Interviewer: The target is non-specific lipid-transfer protein 2, from Pentapetalae: VTCSPVQLSPCLGPINSGAPSPTTCCQKLREQRPCLCGYLKNPSLRQYVNSPNARKLASNCGVPVPQC

The starting antibody Fv, numbered sequentially along each chain, is: VH: QVQLVQSGAEVKKPGASVKVSCKASGYTFTKYAISWVRQAPGQGIEWMGWILPLVDYANYAQKVQGRVTMTTDRSTSTAYMDLRSLRSDDTAVYYCAREQLGFLAEPGEEDQPIVWGQGTTVTVSS VL: DVVMTQSPLSLPVTLGQPASISCRSSQSLSDSYGDANLNWFQQRPGQSPRRLIYKVSNRDSGVPDRFSGSGSGTDFTLKISRVEAEDVGFYYCMQKLGFTATFGGGTKVEIK

Structure prediction before any mutation:
């Protein structure tokens, strides 16, 4: 898989506001799963991907959150 | 080379709506966000929101939530800001700006220049 | 919402002298690693805003080195080491915490 944060753009609504997760968001989150530890370590991204809404999103999409 | 060209000045009455256009050129329209700000005469800058054309997701400032709609037309590389139920305190110069959201930036891209439109004066008067 | 408070509101300066503008936020802008997304903008009379400084202390391309930014947490400062005639105008701080932005009220810099 090619790791790129822009691939998670369909998840902006759920991450920003807690809105319902579109199917495309969950699909991209599953595809990008091998990349998530890298995103969590990135200073520019971590406030977005390590938040209550992001954790809720992962749960709603059934995507296990990796331990980094 | 990157340019944002806005529609012309508008004079409106209270209760009307205004739709300001912002035509982008010189870059890949879907790669960046379009932000909108306004500035009332003699006042500071107020952020109104942004839209990401890639996924048609818009995020609005709370003060204008419910009265503003931001949209894009990817086929013409144009962003629109539609403000409804106008009041006299909506009189301002409205600016669009291309900027990179930190969430979407690759490493080293966060410092990309912000490119501004020329501004659109909207006057709301009885 | 994060409130950004600038001081002074008006700053008359003498050409060639330093100027300093303060910006305070209602909550810390720092992440857990100390990075903050605090920006400074200049608006010359009749012009669109121009970003001078991003992420507290980084100068945008083409911005003269007499402009510098500093600060952390809730307190931030823009300094002009030697004010020139072209520096007249309004200066705004702006924070981007998460997906929203808030501008400070602005500081008018003018030659006395």
């Amino acid at each position: 898989v090619t790791c790129s944060p822009v691939q998670l753009s369909p998840c902006l609504g759920p991450i920003n506001s807690g809105a319902p997760s579109p199917t495309t968001c969950c699909q991209k989150l599953r595809e990008q799963r091998p990349c998530l530890c890298g995103y969590l370590k990135n200073p520019s991204l971590r406030q977005y991907v390590n938040s209550p809404n992001a954790r809720k999103l992962a749960s709603n999409c059934g995507v296990p959150v990796p331990q980094c | 080379q990157v340019q944002l060209v806005q529609s012309g000045a508008e004079v409106k009455k209270p209760g009307a709506s205004v739709k300001v256009s912002c035509k982008a050129s010189g870059y890949t329209f879907t790669k960046y966000a379009i932000s909108w700000v306004r500035q009332a005469p003699g006042q500071g800058i107020e952020w109104m929101g942004w839209i990401l054309p890639l996924v048609d997701y818009a995020n609005y400032a709370q003060k204008v939530q419910g009265r503003v709609t931001m949209t894009t037309d990817r086929s013409t590389s144009t962003a629109y800001m539609d403000l409804r139920s106008l009041r006299s305190d909506d009189t301002a110069v409205y600016y669009c700006a291309r900027e990179q959201l930190g969430f979407l930036a690759e490493p080293g891209e966060e410092d990309q220049p912000i490119v501004w439109g020329q501004g659109t004066t909207v006057t709301v008067s009885s | 919402d994060v409130v950004m408070t600038q001081s002074p509101l008006s700053l008359p300066v003498t050409l060639g002298q330093p100027a300093s503008i303060s910006c305070r936020s209602s909550q810390s802008l720092s992440d857990s690693y100390g990075d903050a997304n605090l920006n400074w903008f200049q608006q010359r009379p009749g012009q669109s805003p121009r970003r001078l400084i991003y992420k507290v202390s980084n100068r945008d391309s083409g911005v003269p080195d007499r402009f510098s930014g500093s600060g952390s947490g809730t307190d931030f400062t823009l300094k002009i080491s030697r004010v020139e005639a072209e520096d007249v105008g309004f200066y705004y701080c702006m924070q981007k915490l998460g997906f929203t932005a808030t501008f400070g009220g602005g500081t008018k810099v003018e030659i006395k």

Designer: All the structures and binding outcomes here are computed, not measured.

Interviewer: Does heavy Glu106Met, in CDR-H3, improve predicted binding to the target?

Designer: Yes, it does, and this variant becomes the reference. Glu106 hydrogen-bonds to target Ser4, while methionine finds no lasting partner. Elsewhere, heavy Phe103 picks up packing against target Ser9, and light Asp35 against target Pro43. The benefit may be indirect, with the antibody settling better once that hydrogen bond is gone.

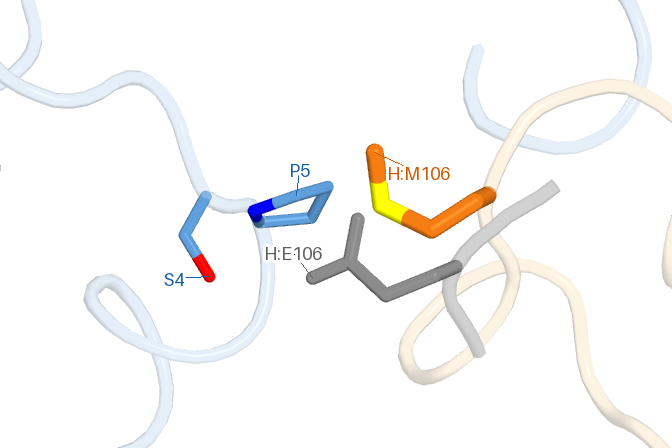
Heavy Glu106Met near target Ser4 and Pro5, with the old side chain gray, the new one orange and target residues blue. Throughout, dashed lines are the polar contacts of just the one model drawn; only those that persist from model to model count as bonds in the text.

Interviewer: Is light Phe99Asp, in CDR-L3, harmful or helpful?

Designer: Very harmful, the predictions suggest. Phe99 rests against target Leu12, Ile15, Asn16 and Tyr48, a largely hydrophobic patch, and with aspartate no reliable binding arrangement emerges. A short, charged side chain probably cannot cover that surface, and would be costly to bury there.

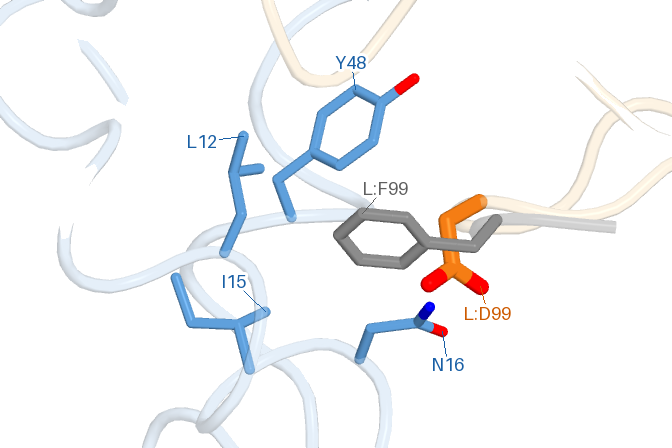
Light Phe99Asp, overlaid on the reference pose, with target Leu12, Ile15, Asn16 and Tyr48.

Interviewer: What happens to binding with heavy Leu54Tyr, in CDR-H2, together with heavy Glu110Asp, in CDR-H3?

Designer: It is predicted to go down. Tyrosine keeps leucine's contact with target Val6 and adds a hydrogen bond to target Gln7, but the shorter Asp110 only grazes target Ser44, which glutamate hydrogen-bonds. Light Lys55 also loses its hydrogen bond to Ser44, and heavy Phe103 its packing on target Leu8 and Ser9. Either mutation could be responsible.

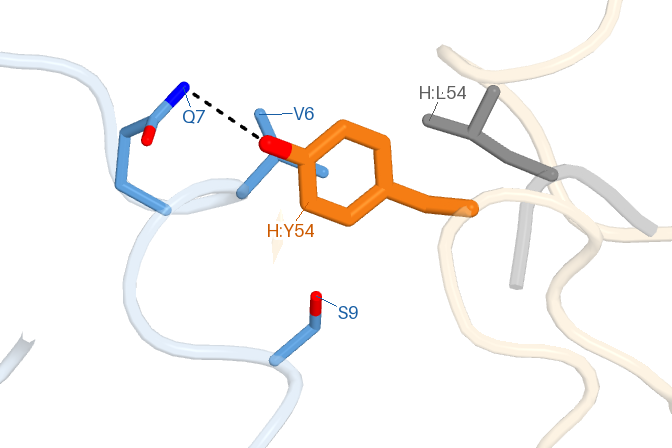
Heavy Leu54Tyr beside target Val6, Gln7 and Ser9.

Interviewer: Could light Asp35Asn, in CDR-L1, give the antibody a tighter hold?

Designer: No, the expected hold is much looser. Asp35 lies against target Pro43 and forms a salt bridge with target Arg46, whereas the variant cannot be placed on the target with confidence. Asparagine is nearly the same size but neutral, so the negative charge seems to be what matters.

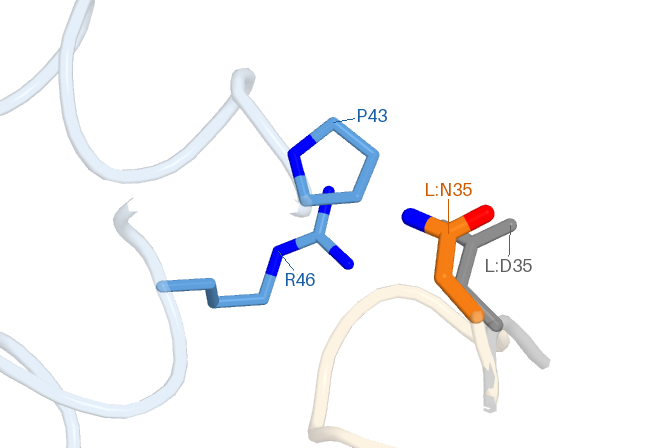
Light Asp35Asn, overlaid on the reference pose, with target Pro43 and Arg46.

Interviewer: Does the variant combining heavy Asn59Thr, in CDR-H2, and heavy Phe103Thr, in CDR-H3, bind more tightly than the reference?

Designer: No, predicted binding is far weaker, with no dependable pose. In the reference, Asn59 hydrogen-bonds to target Asn16, and Phe103 spreads across target Pro5, Leu8, Ser9, Leu12 and Tyr48. Threonine may be too short for either job, though the pairing hides which loss matters more.

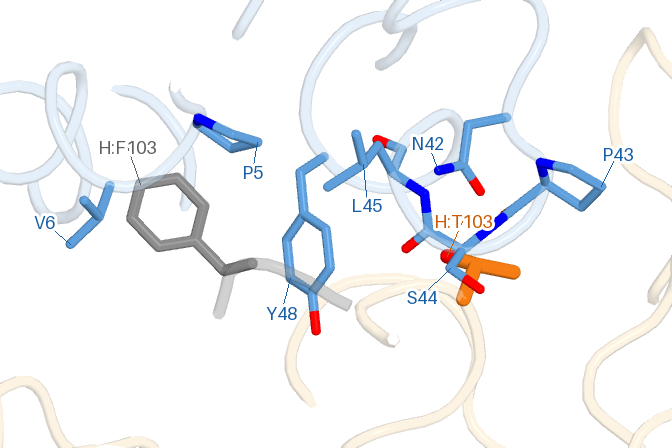
Heavy Phe103Thr, overlaid on the reference pose, with target Pro5, Val6, Asn42, Pro43, Ser44, Leu45 and Tyr48.

Interviewer: I'm curious whether heavy Tyr57Gln, in CDR-H2, leaves the target bound more firmly.

Designer: No, far less firmly in the prediction. Tyr57 lies over Leu12 and Gly13 on a target helix and hydrogen-bonds to target Asn16. With glutamine, the model settles on no convincing complex. Glutamine can form hydrogen bonds, but it lacks a broad ring to cover the flat spot a glycine leaves.

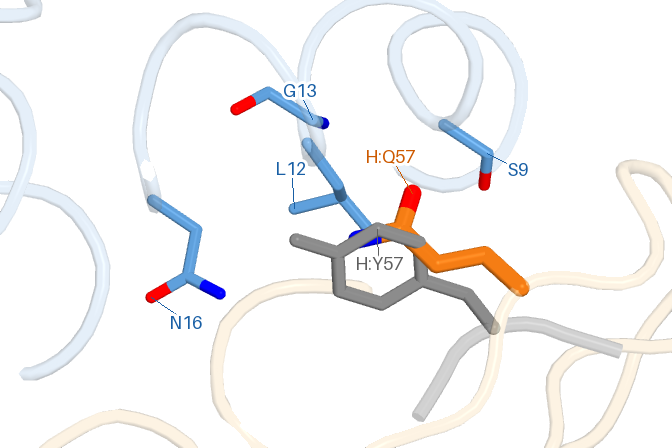
Heavy Tyr57Gln with target Ser9, Leu12, Gly13 and Asn16.

Interviewer: Does light Leu97Ser, in CDR-L3, improve predicted binding?

Designer: No, it's roughly neutral, so the reference keeps leucine. Both side chains merely brush target Gln47, which probably explains why a change in size and polarity matters so little.

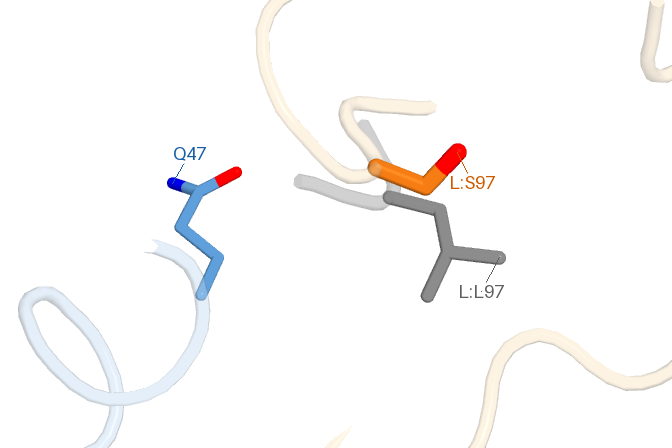
Light Leu97Ser next to target Gln47.

Interviewer: Is light Asp35Asn combined with light Phe99Ile harmful or helpful?

Designer: Strongly harmful, by prediction, and no trustworthy pose is found. The variant gives up both the charge facing target Arg46 and the ring on the patch around target Leu12 and Tyr48. Since Asp35Asn is already very damaging alone, we cannot tell whether isoleucine could replace phenylalanine.

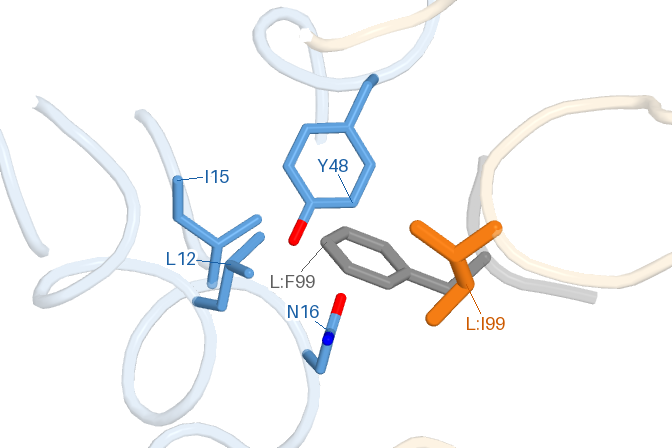
Light Phe99Ile with target Leu12, Ile15, Asn16 and Tyr48.

Interviewer: What happens to binding with heavy Tyr57Glu plus heavy Glu110Asp?

Designer: It is expected to fall sharply, and the antibody's placement becomes uncertain. Glutamate puts a charge where the tyrosine ring covers target Leu12 and Gly13, while aspartate shortens the side chain reaching target Ser44. Given the glutamine result, losing the ring could be enough, but this variant doesn't separate the effects.

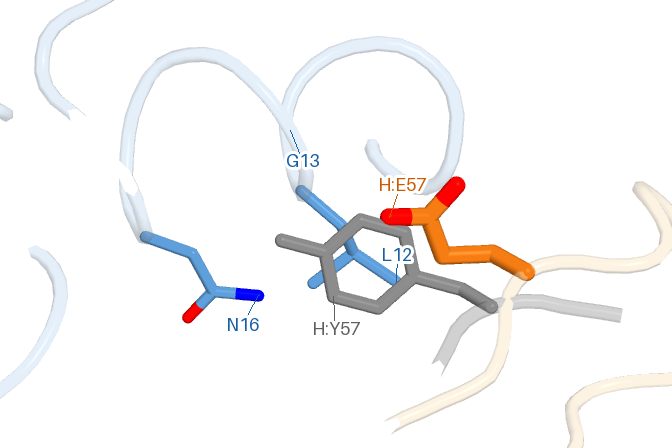
Heavy Tyr57Glu with target Leu12, Gly13 and Asn16.

Interviewer: Could heavy Tyr57Ile give a tighter hold on the target?

Designer: No, the modelled hold is far looser, again without a credible pose. Isoleucine is hydrophobic, but it is branched rather than flat and cannot hydrogen-bond to target Asn16. Since neither a polar nor an aliphatic replacement serves, the site seems to favor tyrosine's combination of ring and hydroxyl.

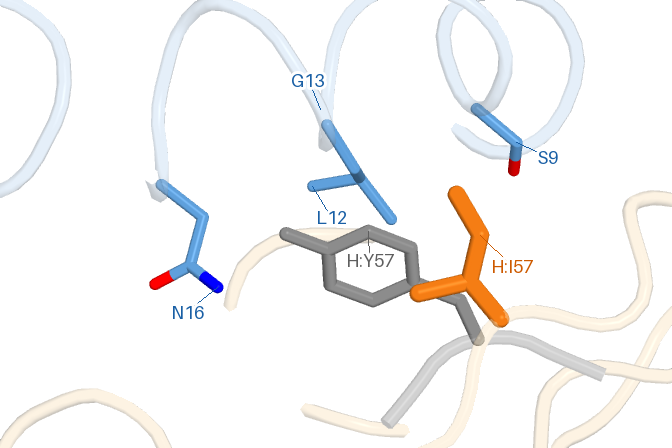
Heavy Tyr57Ile with target Ser9, Leu12, Gly13 and Asn16.

Interviewer: Does the heavy Leu101His variant, changed in CDR-H3, bind more tightly than the reference?

Designer: Yes, it is predicted to bind much more tightly, and it becomes the reference, carrying Met106 along. Leucine hardly reaches target Tyr48, but histidine both packs against it and hydrogen-bonds to it. Heavy Phe103 also gains contact with target Leu45. A small ring with polar nitrogens plausibly suits tyrosine, which offers both an aromatic face and a hydroxyl.

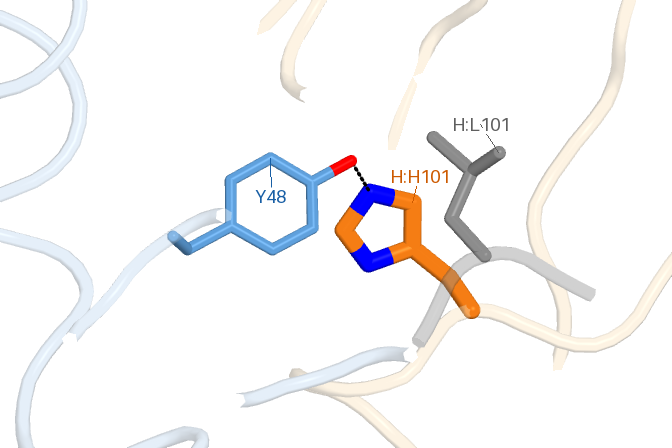
Heavy Leu101His beside target Tyr48.

Interviewer: I'd like to know whether heavy Val55Thr, in CDR-H2, with light Tyr33Trp, in CDR-L1, leaves the target more firmly bound.

Designer: No, much less firmly, as modelled. Position 55 still touches target Ser9, and position 33 still lies against target Arg46, so the contacts don't explain the drop. Threonine adds polarity and tryptophan adds bulk, but I can't assign the loss to either.

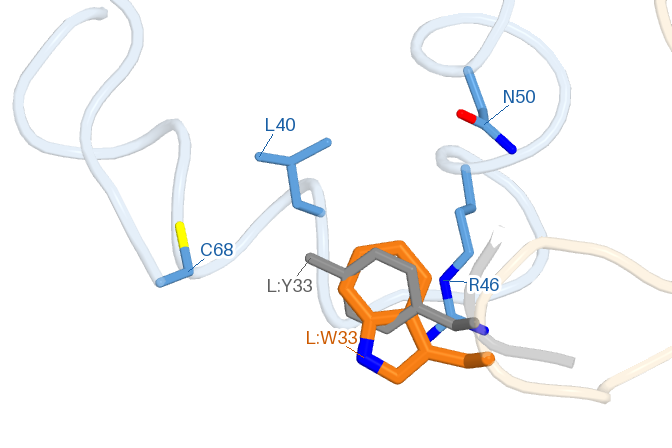
Light Tyr33Trp with target Leu40, Arg46, Asn50 and Cys68.

Interviewer: Does light Tyr33His, on its own, improve predicted binding?

Designer: No, it makes it worse. Histidine keeps the packing against target Arg46 and even adds a hydrogen bond to it, but nearby light Asp35 loses contact with target Pro43. Tyrosine's particular size and shape may seat this loop better, and an extra hydrogen bond apparently doesn't compensate.

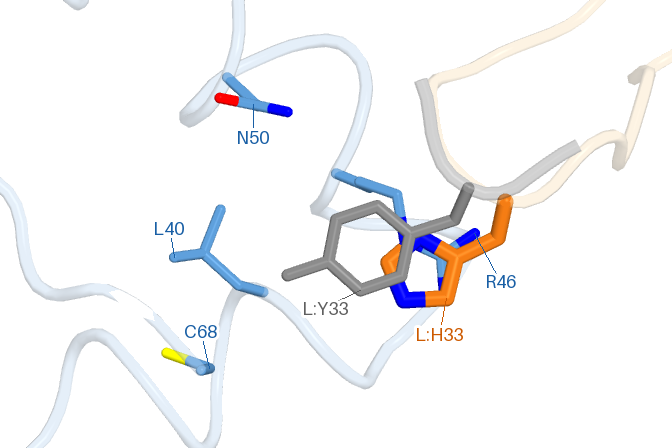
Light Tyr33His with target Leu40, Arg46, Asn50 and Cys68.

Interviewer: Is heavy Leu54Phe harmful or helpful?

Designer: Harmful, according to the prediction. Both residues pack against target Val6, so the contacts offer no clear reason. The earlier variant with tyrosine here also fares worse, although it has a second mutation. Leucine may simply fit this spot better than an aromatic ring.

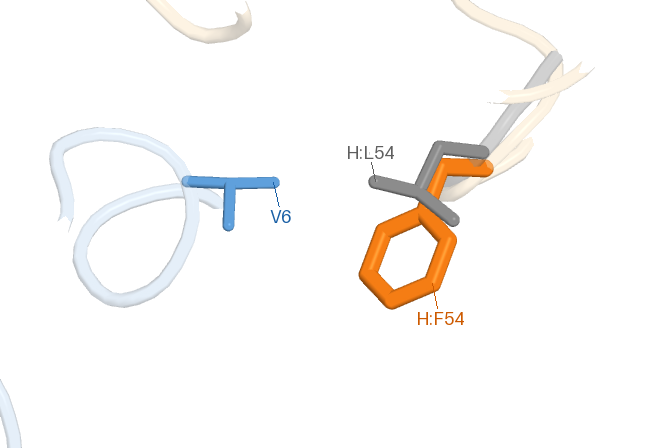
Heavy Leu54Phe beside target Val6.

Interviewer: What happens to binding in the light Gly98Leu variant, in CDR-L3?

Designer: It is predicted to drop steeply. Gly98 uses its backbone to hydrogen-bond to target Gln47 and Tyr48. Leucine adds packing against both, but the bond to Gln47 disappears, as does the contact between heavy Phe103 and target Leu45. Having no side chain probably lets the loop approach closely, and leucine may wedge it away.

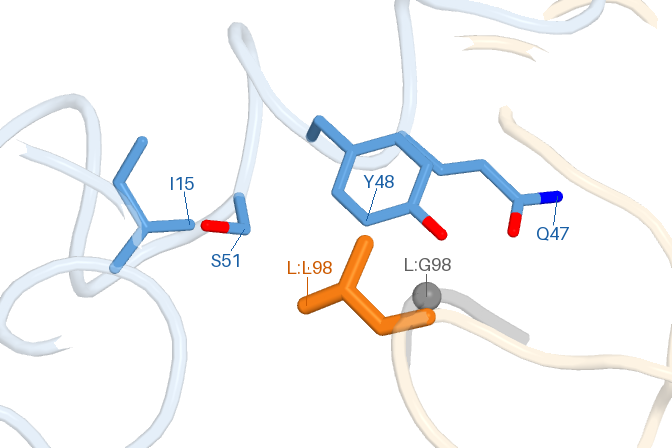
Light Gly98Leu with target Ile15, Gln47, Tyr48 and Ser51.

Interviewer: Could heavy Gly102Pro together with heavy Phe103Met, both in CDR-H3, give a tighter hold?

Designer: Yes, the computed hold is tighter, and both mutations enter the reference. Glycine only skims target Pro5, Ser44 and Leu45, whereas proline packs against Ser44 and Leu45. Methionine gives up phenylalanine's contacts with Leu45 and target Tyr48, but keeps those with target Pro5, Leu8 and Leu12, along with the backbone hydrogen bond to target Val6. Heavy Leu104 also gains packing on Val6. Proline may stiffen the loop while flexible methionine adapts beside it, but neither can be credited separately.

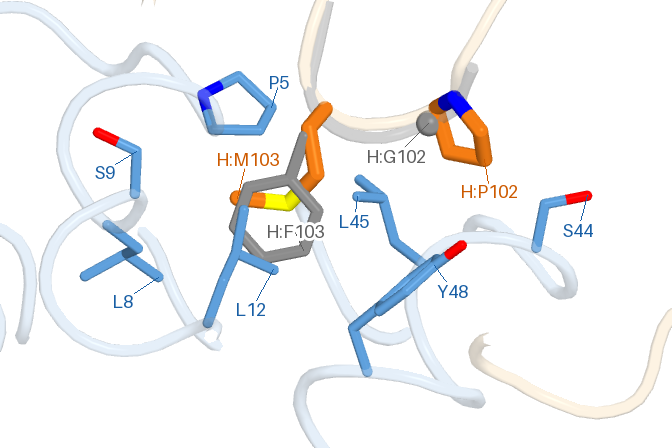
Heavy Gly102Pro and Phe103Met with target Pro5, Leu8, Ser9, Leu12, Ser44, Leu45 and Tyr48.

Interviewer: Which design is best overall?

Designer: That last variant, which carries heavy Leu101His, Gly102Pro, Phe103Met and Glu106Met with the light chain unchanged. It is predicted to bind far better than the starting antibody, and its interface is modelled with confidence.

Its sequence is: VH: QVQLVQSGAEVKKPGASVKVSCKASGYTFTKYAISWVRQAPGQGIEWMGWILPLVDYANYAQKVQGRVTMTTDRSTSTAYMDLRSLRSDDTAVYYCAREQHPMLAMPGEEDQPIVWGQGTTVTVSS VL: DVVMTQSPLSLPVTLGQPASISCRSSQSLSDSYGDANLNWFQQRPGQSPRRLIYKVSNRDSGVPDRFSGSGSGTDFTLKISRVEAEDVGFYYCMQKLGFTATFGGGTKVEIK

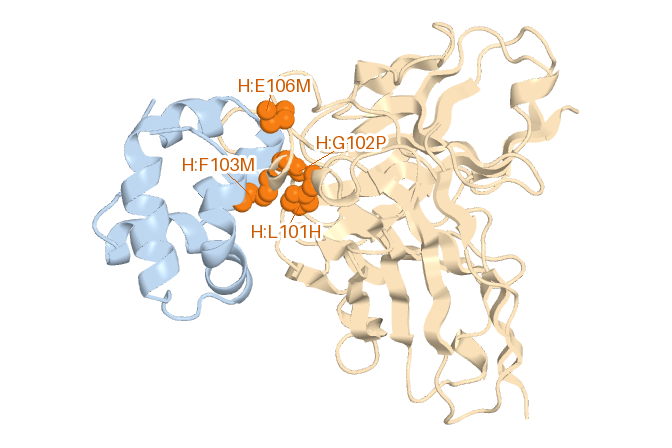
The whole final complex, with the target pale blue, the antibody pale orange and side chains that differ from the start as orange spheres.

Interviewer: So what does this target want from a binder?

Designer: The predictions favor broad nonpolar coverage of the helical surface around target Leu8, Leu12, Ile15 and Tyr48, with polar partners placed precisely at its edges. Light Phe99 and a long hydrophobic residue at heavy 103 supply much of that coverage. Heavy Tyr57 lays its ring over target Leu12 and Gly13 and, like heavy Asn59, hydrogen-bonds to target Asn16.

Target Tyr48 is best served by a ring that also hydrogen-bonds, heavy His101, and by the close backbone approach of light Gly98. Target Arg46 favors a negative charge at light 35, accompanied by light Asp31 and Tyr33. Heavy Pro102, alongside Met103, covers target Ser44 and Leu45, and leucine is preferred at heavy 54, against target Val6.

The predictions argue against putting charge on the hydrophobic patch, replacing heavy Tyr57, neutralizing light Asp35 or adding bulk at light 98. They also warn against judging a mutation by hydrogen bonds alone: light His33 gains one and fares worse, while heavy Met106 gives one up and fares better.